Designing a nanobody against a bacterial HEPN domain

The target is a bacterial Swt1-like HEPN domain-containing protein.

Target sequence: MATVYVAIAAFENTVREFVSKRLLEIVGADWWKSAVPEKIRTRAETRMAQEAKVRWHTPRGDEPLNYTEFGDLASIMANNWQHFENHLESQDWTRQIMSTLERSRNVIMHSGELGLQDVERIGTAIRDWIRQVGA

Starting nanobody, numbered sequentially along the chain: EVQLVESGGGLVQPGGSLRLSCTASGMISDILAMGWYRQAPGNQRELAATIALRRNTIYADSVKGRFTISRDKNTVYLQMNSLKPEDTAVYYCHLLLLGPPGGLVQYWGQGTQVTVSS

Here is the predicted structure of the unmutated complex.
């Protein structure tokens, strides 16, 4: 159970790196402010500020992108689709993969159990992403 | 079909260092993650450190800054510095693969004992 959570977390970081690398290359150093929807940016920055107040606890990182979730990442890519369309099959495909991983992550976080079919969906989604994006 | 071979455990004094290694052999497909979980007596197995795709590392808060994970192809290493008695546990190598039918397949090592005691 914990091992499936690790797979989802590792994949989420892979998607974050893909998003940040593309936007940095095309939009430039101001991409966080200029390319990320305000609602998503503000929410991530609030989460980051809240974690910084708990000094005895190690924060997720010093980048606000680390405080986004799969749904946020899907929306960032959709809002900047002209910069991602050559790497991704479609907006719908992208949202479906992100939704699949987010749903599975939420199940683990609340109950700690996934069925075999759910684990297979996660593996398929990760494999499809890697093949499409080129890891 | 896949074999994990662990080494590097042992007895060490507090403040000491150990380096664990684990090599995966056999039919190795796409590696999603390799890492180390640990289990102290009376506790559940917990993540210590893992390294995933694109060298993304994840550490338990209790080891962050003291442990360093690295990977070279099918071998994962855990450098453990500034060891504390609380680090005493059996350390299990963990391998996570994308399976041939699109599922996730995991493998565990036999475990290697790490004991930190004066």
């Amino acid at each position: 159970m914990a091992t499936v959570y690790v797979a989802i977390a590792a994949f989420e970081n892979t998607v974050r790196e893909f998003v940040s690398k593309r936007l940095l290359e095309i939009v430039g150093a101001d991409w966080w402010k200029s390319a990320v929807p305000e609602k998503i940016r503000t929410r991530a920055e609030t989460r980051m500020a809240q974690e910084a107040k708990v000094r005895w606890h190690t924060p997720r990182g010093d980048e606000p992108l680390n405080y986004t979730e799969f749904g946020d990442l899907a929306s960032i890519m959709a809002n900047n689709w002209q910069h991602f369309e050559n790497h991704l099959e479609s907006q719908d495909w992208t949202r479906q993969i992100m939704s699949t991983l987010e749903r599975s992550r939420n199940v683990i976080m609340h109950s700690g159990e996934l069925g075999l079919q759910d684990v297979e969906r996660i593996g398929t989604a990760i494999r499809d992403w890697i093949r499409q994006v080129g890891a | 079909e896949v074999q994990l071979v662990e080494s590097g455990g042992g007895l060490v004094q507090p403040g000491g260092s150990l380096r664990l290694s684990c090599t995966a052999s056999g039919m190795i497909s796409d590696i999603l993650a390799m890492g180390w979980y640990r289990q102290a007596p009376g506790n559940q197995r917990e993540l210590a450190a893992t390294i995933a795709l694109r060298r993304n590392t994840i550490y338990a808060d209790s080891v962050k800054g003291r442990f360093t994970i690295s990977r070279d192809k099918n071998t994962v290493y855990l450098q453990m510095n500034s060891l504390k008695p609380e680090d005493t546990a059996v350390y299990y190598c963990h391998l996570l693969l994308l399976g041939p039918p699109g599922g996730l397949v995991q493998y565990w090592g036999q475990g290697t004992q790490v004991t930190v005691s004066s």

All structures and binding effects here are computed, and none is measured in an experiment.

1. Q: The starting nanobody has no reliably modelled position on the target, so its CDR3 residue Leu98 has no known partners. What does Leu98 to His do? A: It is predicted to impair binding and is dropped. The binder still finds no definite position, so contacts cannot explain the result.

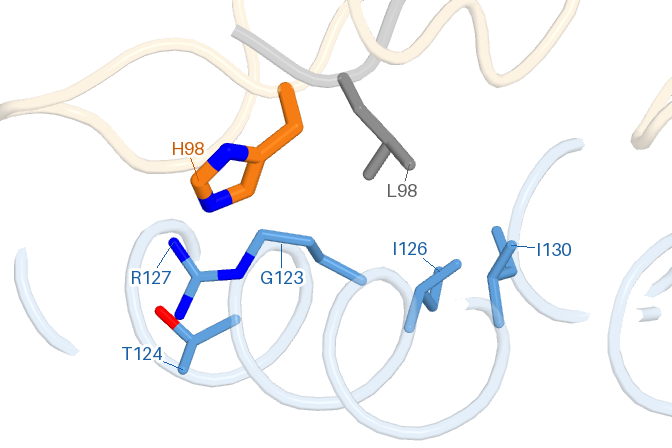
Leu98 to His near target Ile126 and Arg127, with the old side chain gray, the new one orange and target residues blue. These views use one predicted model apiece and draw its polar contacts as dashes; the text counts only contacts that most of the models share.

2. Q: What about Leu98 to Phe, from the same unplaced start? A: Predicted binding is much stronger, and this becomes the parent sequence. Phe98 lies against target Gly123, Ile126 and Arg127, and makes a backbone hydrogen bond to Arg127. The broad nonpolar ring probably helps settle the loop onto this helix.

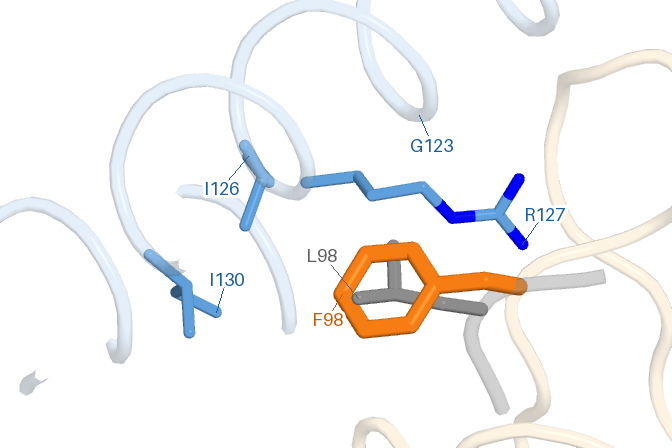
Leu98 to Phe beside target Gly123, Ile126 and Arg127.

3. Q: In CDR1, Leu32 touches target Ala7 and Ile126, while Ala33 has no steady partner. How do Leu32 to Phe and Ala33 to Leu fare together? A: They are predicted to improve binding, and both enter the parent sequence. Phe32 keeps the old contacts and adds target Phe11 and Ile130, while Leu33 reaches Val6 and Ala7. Binder Arg55 also gains a salt bridge to target Glu17. Fuller coverage of nonpolar surface is a likely reason, though neither mutation is tested alone.

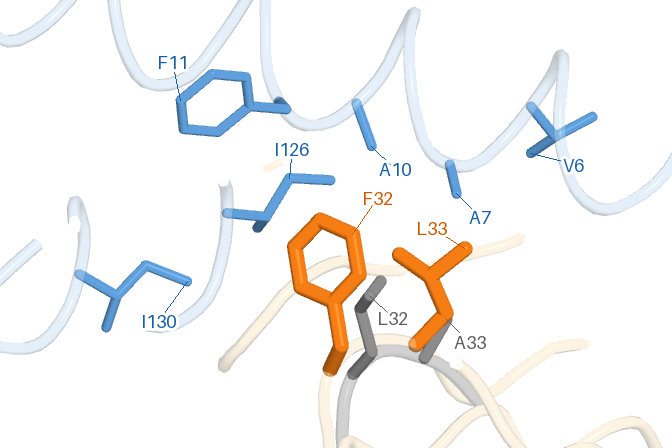
Leu32 to Phe and Ala33 to Leu among target Val6, Ala7, Phe11, Ile126 and Ile130.

4. Q: Asn56 in CDR2 touches target Asn13 and hydrogen-bonds to Glu17. What follows from Asn56 to Met? A: Predicted binding is about the same, so the parent sequence stays. Met56 rests against both residues without the hydrogen bond, suggesting that this bond is replaceable.

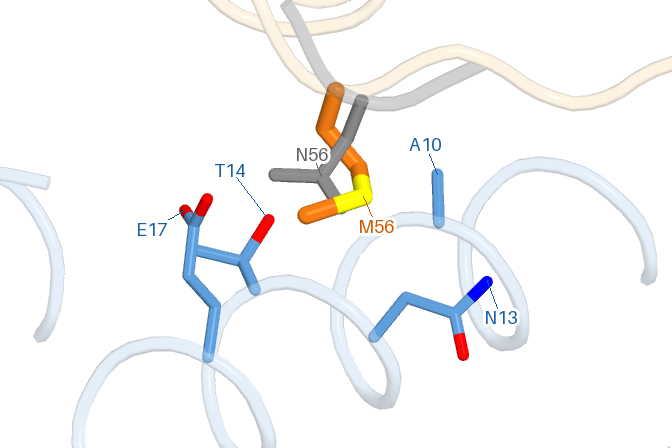
Asn56 to Met near target Asn13 and Glu17.

5. Q: Asn56 meets target Asn13 and Glu17, and Phe98 now covers Ile126, Arg127 and Ile130. What happens with Asn56 to Tyr and Phe98 to Leu? A: The pair is predicted to be tolerated, without a gain, and is not kept. Tyr56 retains a hydrogen bond to Glu17 and adds contact with target Thr14, while Leu98 loses Ile130. The effects may offset each other, or the ring at 98 may matter less with the new CDR1.

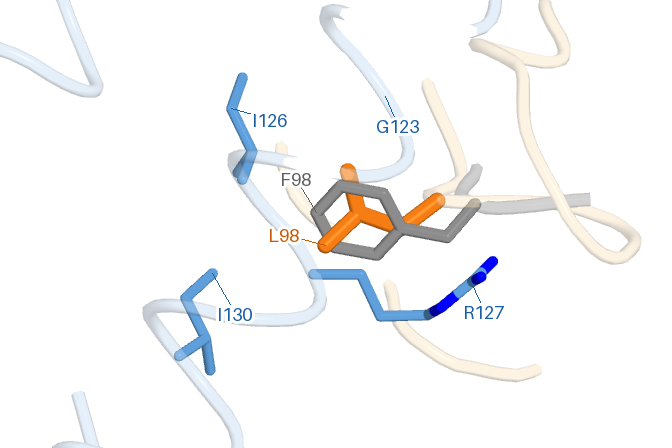
Phe98 to Leu beside target Ile126, Arg127 and Ile130.

6. Q: Arg55 in CDR2 forms a salt bridge with target Glu17 but sits near the like-charged Lys21, and Phe98 covers Ile126, Arg127 and Ile130. What do Arg55 to Lys and Phe98 to Tyr bring? A: The mutant comes out level in the prediction and is set aside. Tyr98 keeps the same partners, and Lys55 merely touches Glu17. Losing both an attraction and a repulsion may leave little net change.

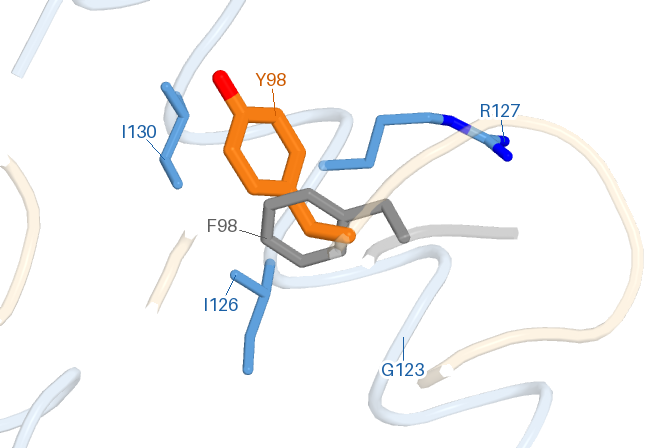
Phe98 to Tyr beside target Ile126, Arg127 and Ile130.

7. Q: Asn56 hydrogen-bonds to target Glu17, and Gly102 in CDR3 makes backbone hydrogen bonds with target Thr124. How does Asn56 to Asp with Gly102 to Leu compare? A: Predicted binding is weaker, and both are discarded. Asp56 bonds to target Thr14 but puts negative charge near Glu17, whose salt bridge with binder Arg55 disappears. Leu102 only grazes Thr124 and Arg127. Repulsion is a plausible cause, although either mutation could contribute.

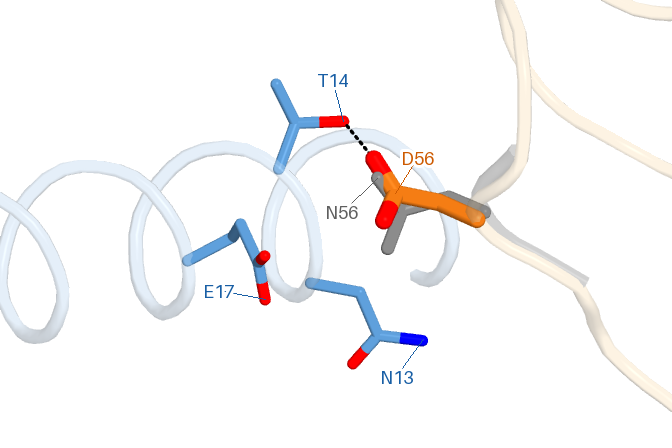
Asn56 to Asp near target Thr14 and Glu17.

8. Q: Gly102 has those backbone bonds to target Thr124. What does Gly102 to Ser do by itself? A: It is predicted to be neutral, leaving the parent sequence in place. Ser102 loses the bonds and only brushes target Glu120, Thr124 and Arg127, so the bonds appear dispensable.

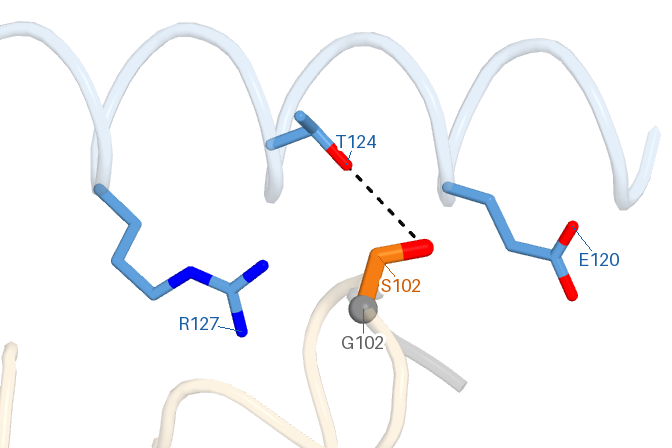
Gly102 to Ser near target Glu120, Thr124 and Arg127.

9. Q: Leu33 sits against target Val6 and Ala7, and Asn56 against Asn13 and Glu17. What comes of Leu33 to His and Asn56 to Arg? A: The combination is predicted to be severely damaging and is dropped. The binder can no longer be placed reliably. A polar histidine may suit the nonpolar patch poorly, but no contacts remain to separate its effect from the arginine's.

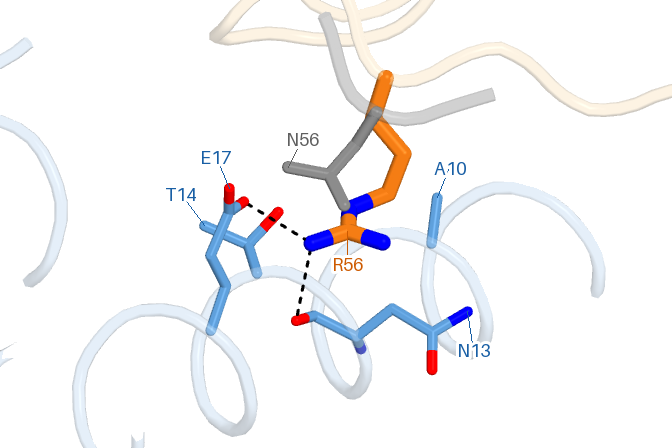
Asn56 to Arg with target Asn13, Thr14 and Glu17.

10. Q: Arg54 in CDR2 has no lasting target contact, while Phe98 covers target Ile126, Arg127 and Ile130. How do Arg54 to Thr and Phe98 to Tyr fare? A: This mutant comes out ahead in the prediction and becomes the parent sequence. Thr54 touches and hydrogen-bonds to target Thr14, and Tyr98 keeps the ring's contacts. Binder Asn56 also bonds to Thr14 and Leu96 reaches target Ala7, while Arg55 loses its salt bridge. The short polar threonine may be what helps, since Tyr98 was part of a neutral pair earlier, but it is not tested alone.

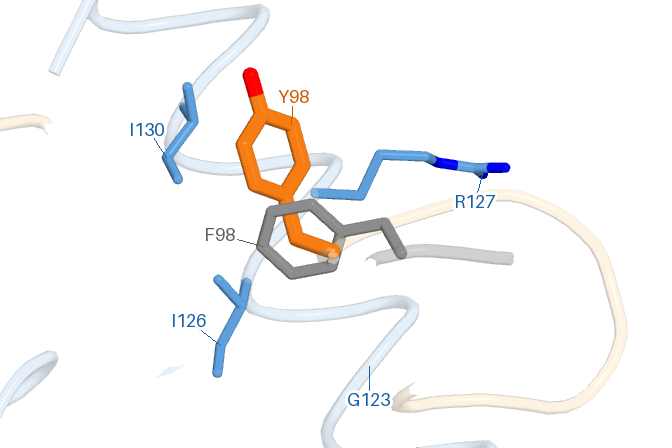
Phe98 to Tyr with target Gly123, Ile126, Arg127 and Ile130.

11. Q: Asn56 now touches target Asn13 and Glu17 and bonds to Thr14, while Pro101 in CDR3 has no steady partner. What about Asn56 to Tyr with Pro101 to Lys? A: Predicted binding is far weaker, and neither is kept. Tyr56 moves toward target Ala10 and bonds to Asn13, Lys101 skims Arg127, and binder Leu33, Leu47 and Ile58 each lose contact. Tyr56 was tolerated in an earlier pair, so the cause may be the changed CDR2 around it or the loss of proline's stiffness in CDR3.

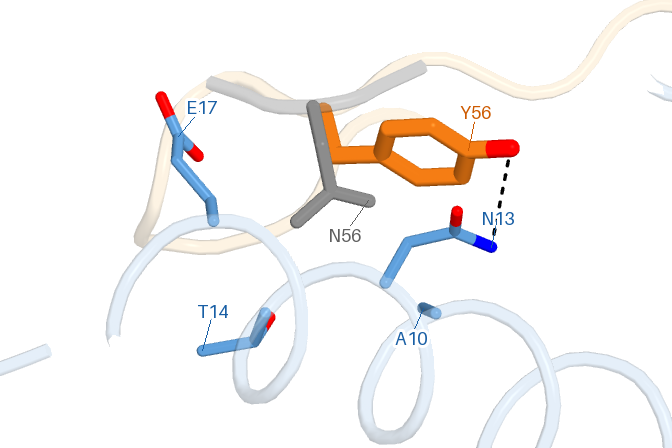
Asn56 to Tyr near target Ala10, Asn13 and Thr14.

12. Q: Leu33 covers target Val6, Ala7 and Ala10, and Ile58 beside it in CDR2 covers Ala9 and Ala10. What do Leu33 to Trp and Ile58 to Met produce? A: They are predicted to impair binding greatly, so the parent sequence stands. The binder shifts, with Met58 meeting target Ala10 and Asn13. Trp33 bonds to Thr14 and takes up Ala10, Phe11 and Ile126, while binder Phe32 loses Ala7, Ala10 and Phe11. Tryptophan's bulk plausibly displaces its neighbor, though Met58 may share the blame.

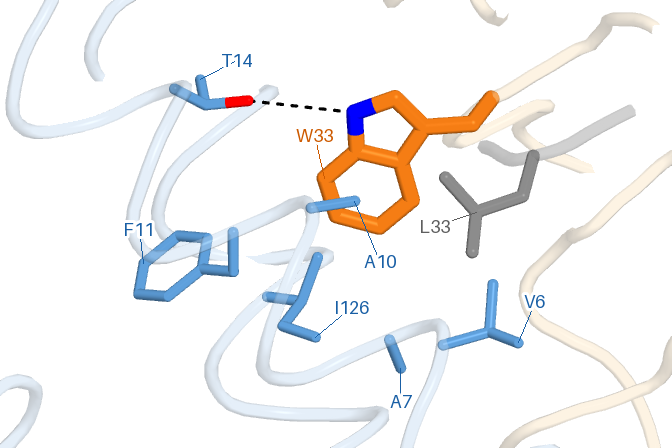
Leu33 to Trp among target Ala10, Phe11, Thr14 and Ile126.

13. Q: Thr57 in CDR2 grazes target Asn13, and Leu104 in CDR3 nestles against Val4, Val119, Ile122 and Gly123. What is the effect of Thr57 to Gln and Leu104 to Tyr? A: Predicted binding hardly changes, and the pair is not adopted. Gln57 has no stable contact. Tyr104 trades Ile122 for Ala7 and bonds to the backbone of target Thr3, while binder Phe32 and Leu33 lose some contact. Gains and losses probably balance.

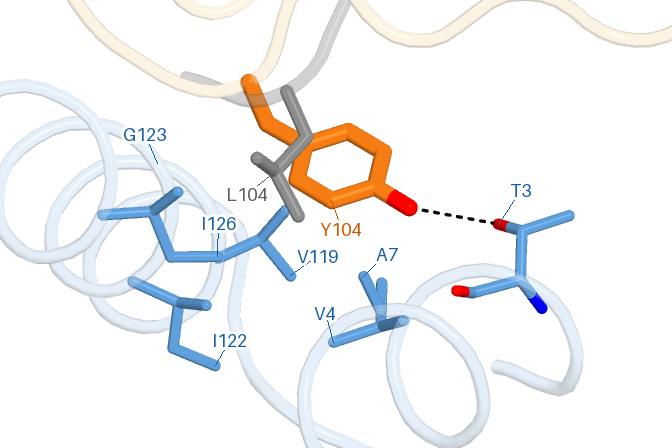
Leu104 to Tyr among target Thr3, Val4, Ala7, Val119 and Gly123.

14. Q: Tyr98 covers target Ile126, Arg127 and Ile130, and Gly102 now just brushes Glu120. How do Tyr98 to Ile and Gly102 to Ser compare? A: They are predicted to be tolerated, with no advantage over the parent sequence, which stays. Ile98 loses Ile130 but makes a backbone hydrogen bond to Arg127, Ser102 remains peripheral, and binder Asp30 gains a salt bridge to target Arg131. An aliphatic side chain seems adequate at 98 in this setting.

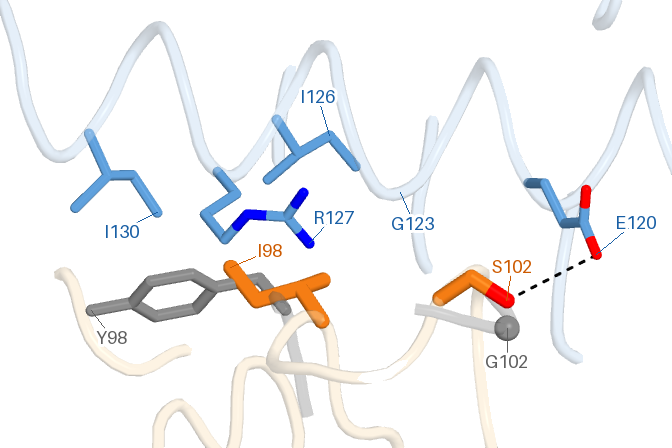
Tyr98 to Ile and Gly102 to Ser near target Glu120, Ile126, Arg127 and Ile130.

15. Q: Ile58 lies over target Ala9 and Ala10, and Gly103 in CDR3 lightly touches Val119 and Glu120. What happens with Ile58 to Thr and Gly103 to Thr? A: The mutant falls far behind in the prediction and is discarded. With no dependable placement of the binder, the cause is uncertain. Thr58 may cover the alanines poorly, or Thr103 may prevent a bend that glycine allows.

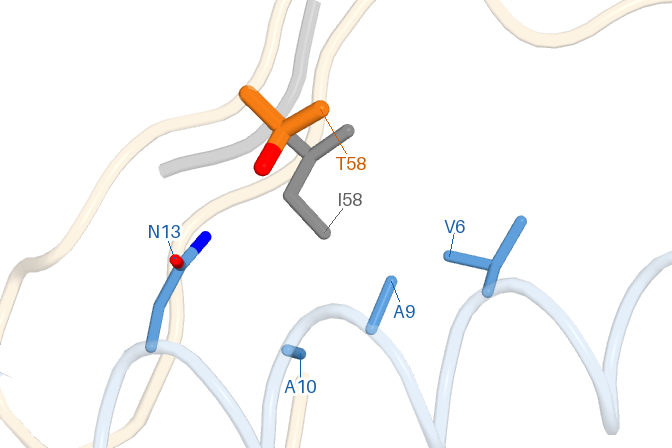
Ile58 to Thr with target Ala9 and Ala10.

16. Q: Asn56 touches target Asn13 and Glu17 and bonds to Thr14. What does Asn56 to Phe do alone? A: It is predicted to be damaging and is not kept. Phe56 meets target Ala10 and Asn13 but loses Glu17 and the hydrogen bond, while binder Thr54 loses close contact with Thr14. The rigid ring probably disrupts the polar arrangement around Thr14 in this parent sequence.

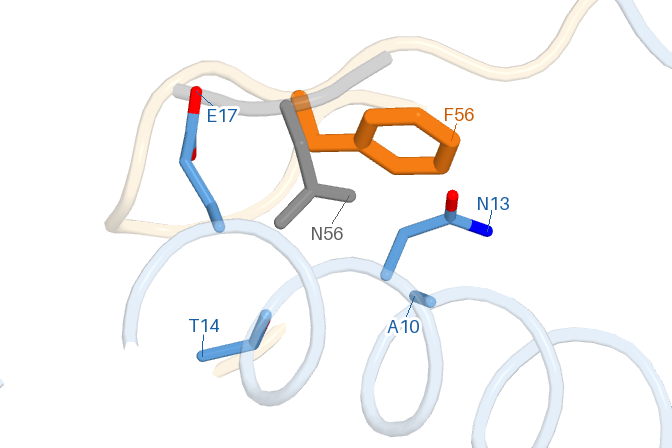
Asn56 to Phe near target Ala10, Asn13, Thr14 and Glu17.

The best design is mutant 10, carrying Leu32 to Phe, Ala33 to Leu, Arg54 to Thr and Leu98 to Tyr. Its predicted binding is much stronger than the starting nanobody's, and its modelled interface is moderately confident.

Final sequence: EVQLVESGGGLVQPGGSLRLSCTASGMISDIFLMGWYRQAPGNQRELAATIALTRNTIYADSVKGRFTISRDKNTVYLQMNSLKPEDTAVYYCHLLLYGPPGGLVQYWGQGTQVTVSS

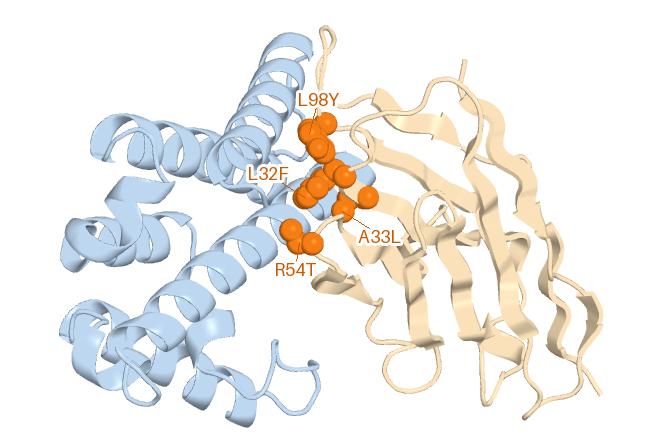
The final complex, with the target pale blue, the binder pale orange and the side chains that differ from the start as orange spheres.

The predictions favor nonpolar coverage of the target helices running through Val6 to Phe11 and Val119 to Ile130. Binder Phe32 spans both, with medium-sized aliphatic residues, Leu33 and Ile58, over target Val6, Ala7, Ala9 and Ala10. Binder position 98 suits Phe or Tyr against Ile126, Arg127 and Ile130, although Leu and Ile are tolerated in paired mutants once CDR1 is filled out. Binder Leu104 covers target Val4, Val119, Ile122 and Gly123. At the polar edge, small hydrogen-bonding residues, Thr54 and Asn56, suit target Thr14.

The predictions disfavor His at binder position 98 in the starting sequence, and Phe at 56 in the final one. Evidence from paired mutations also argues, less firmly, against negative charge near target Glu17, His or Trp at binder position 33, and replacing binder Ile58, Pro101 or Gly103.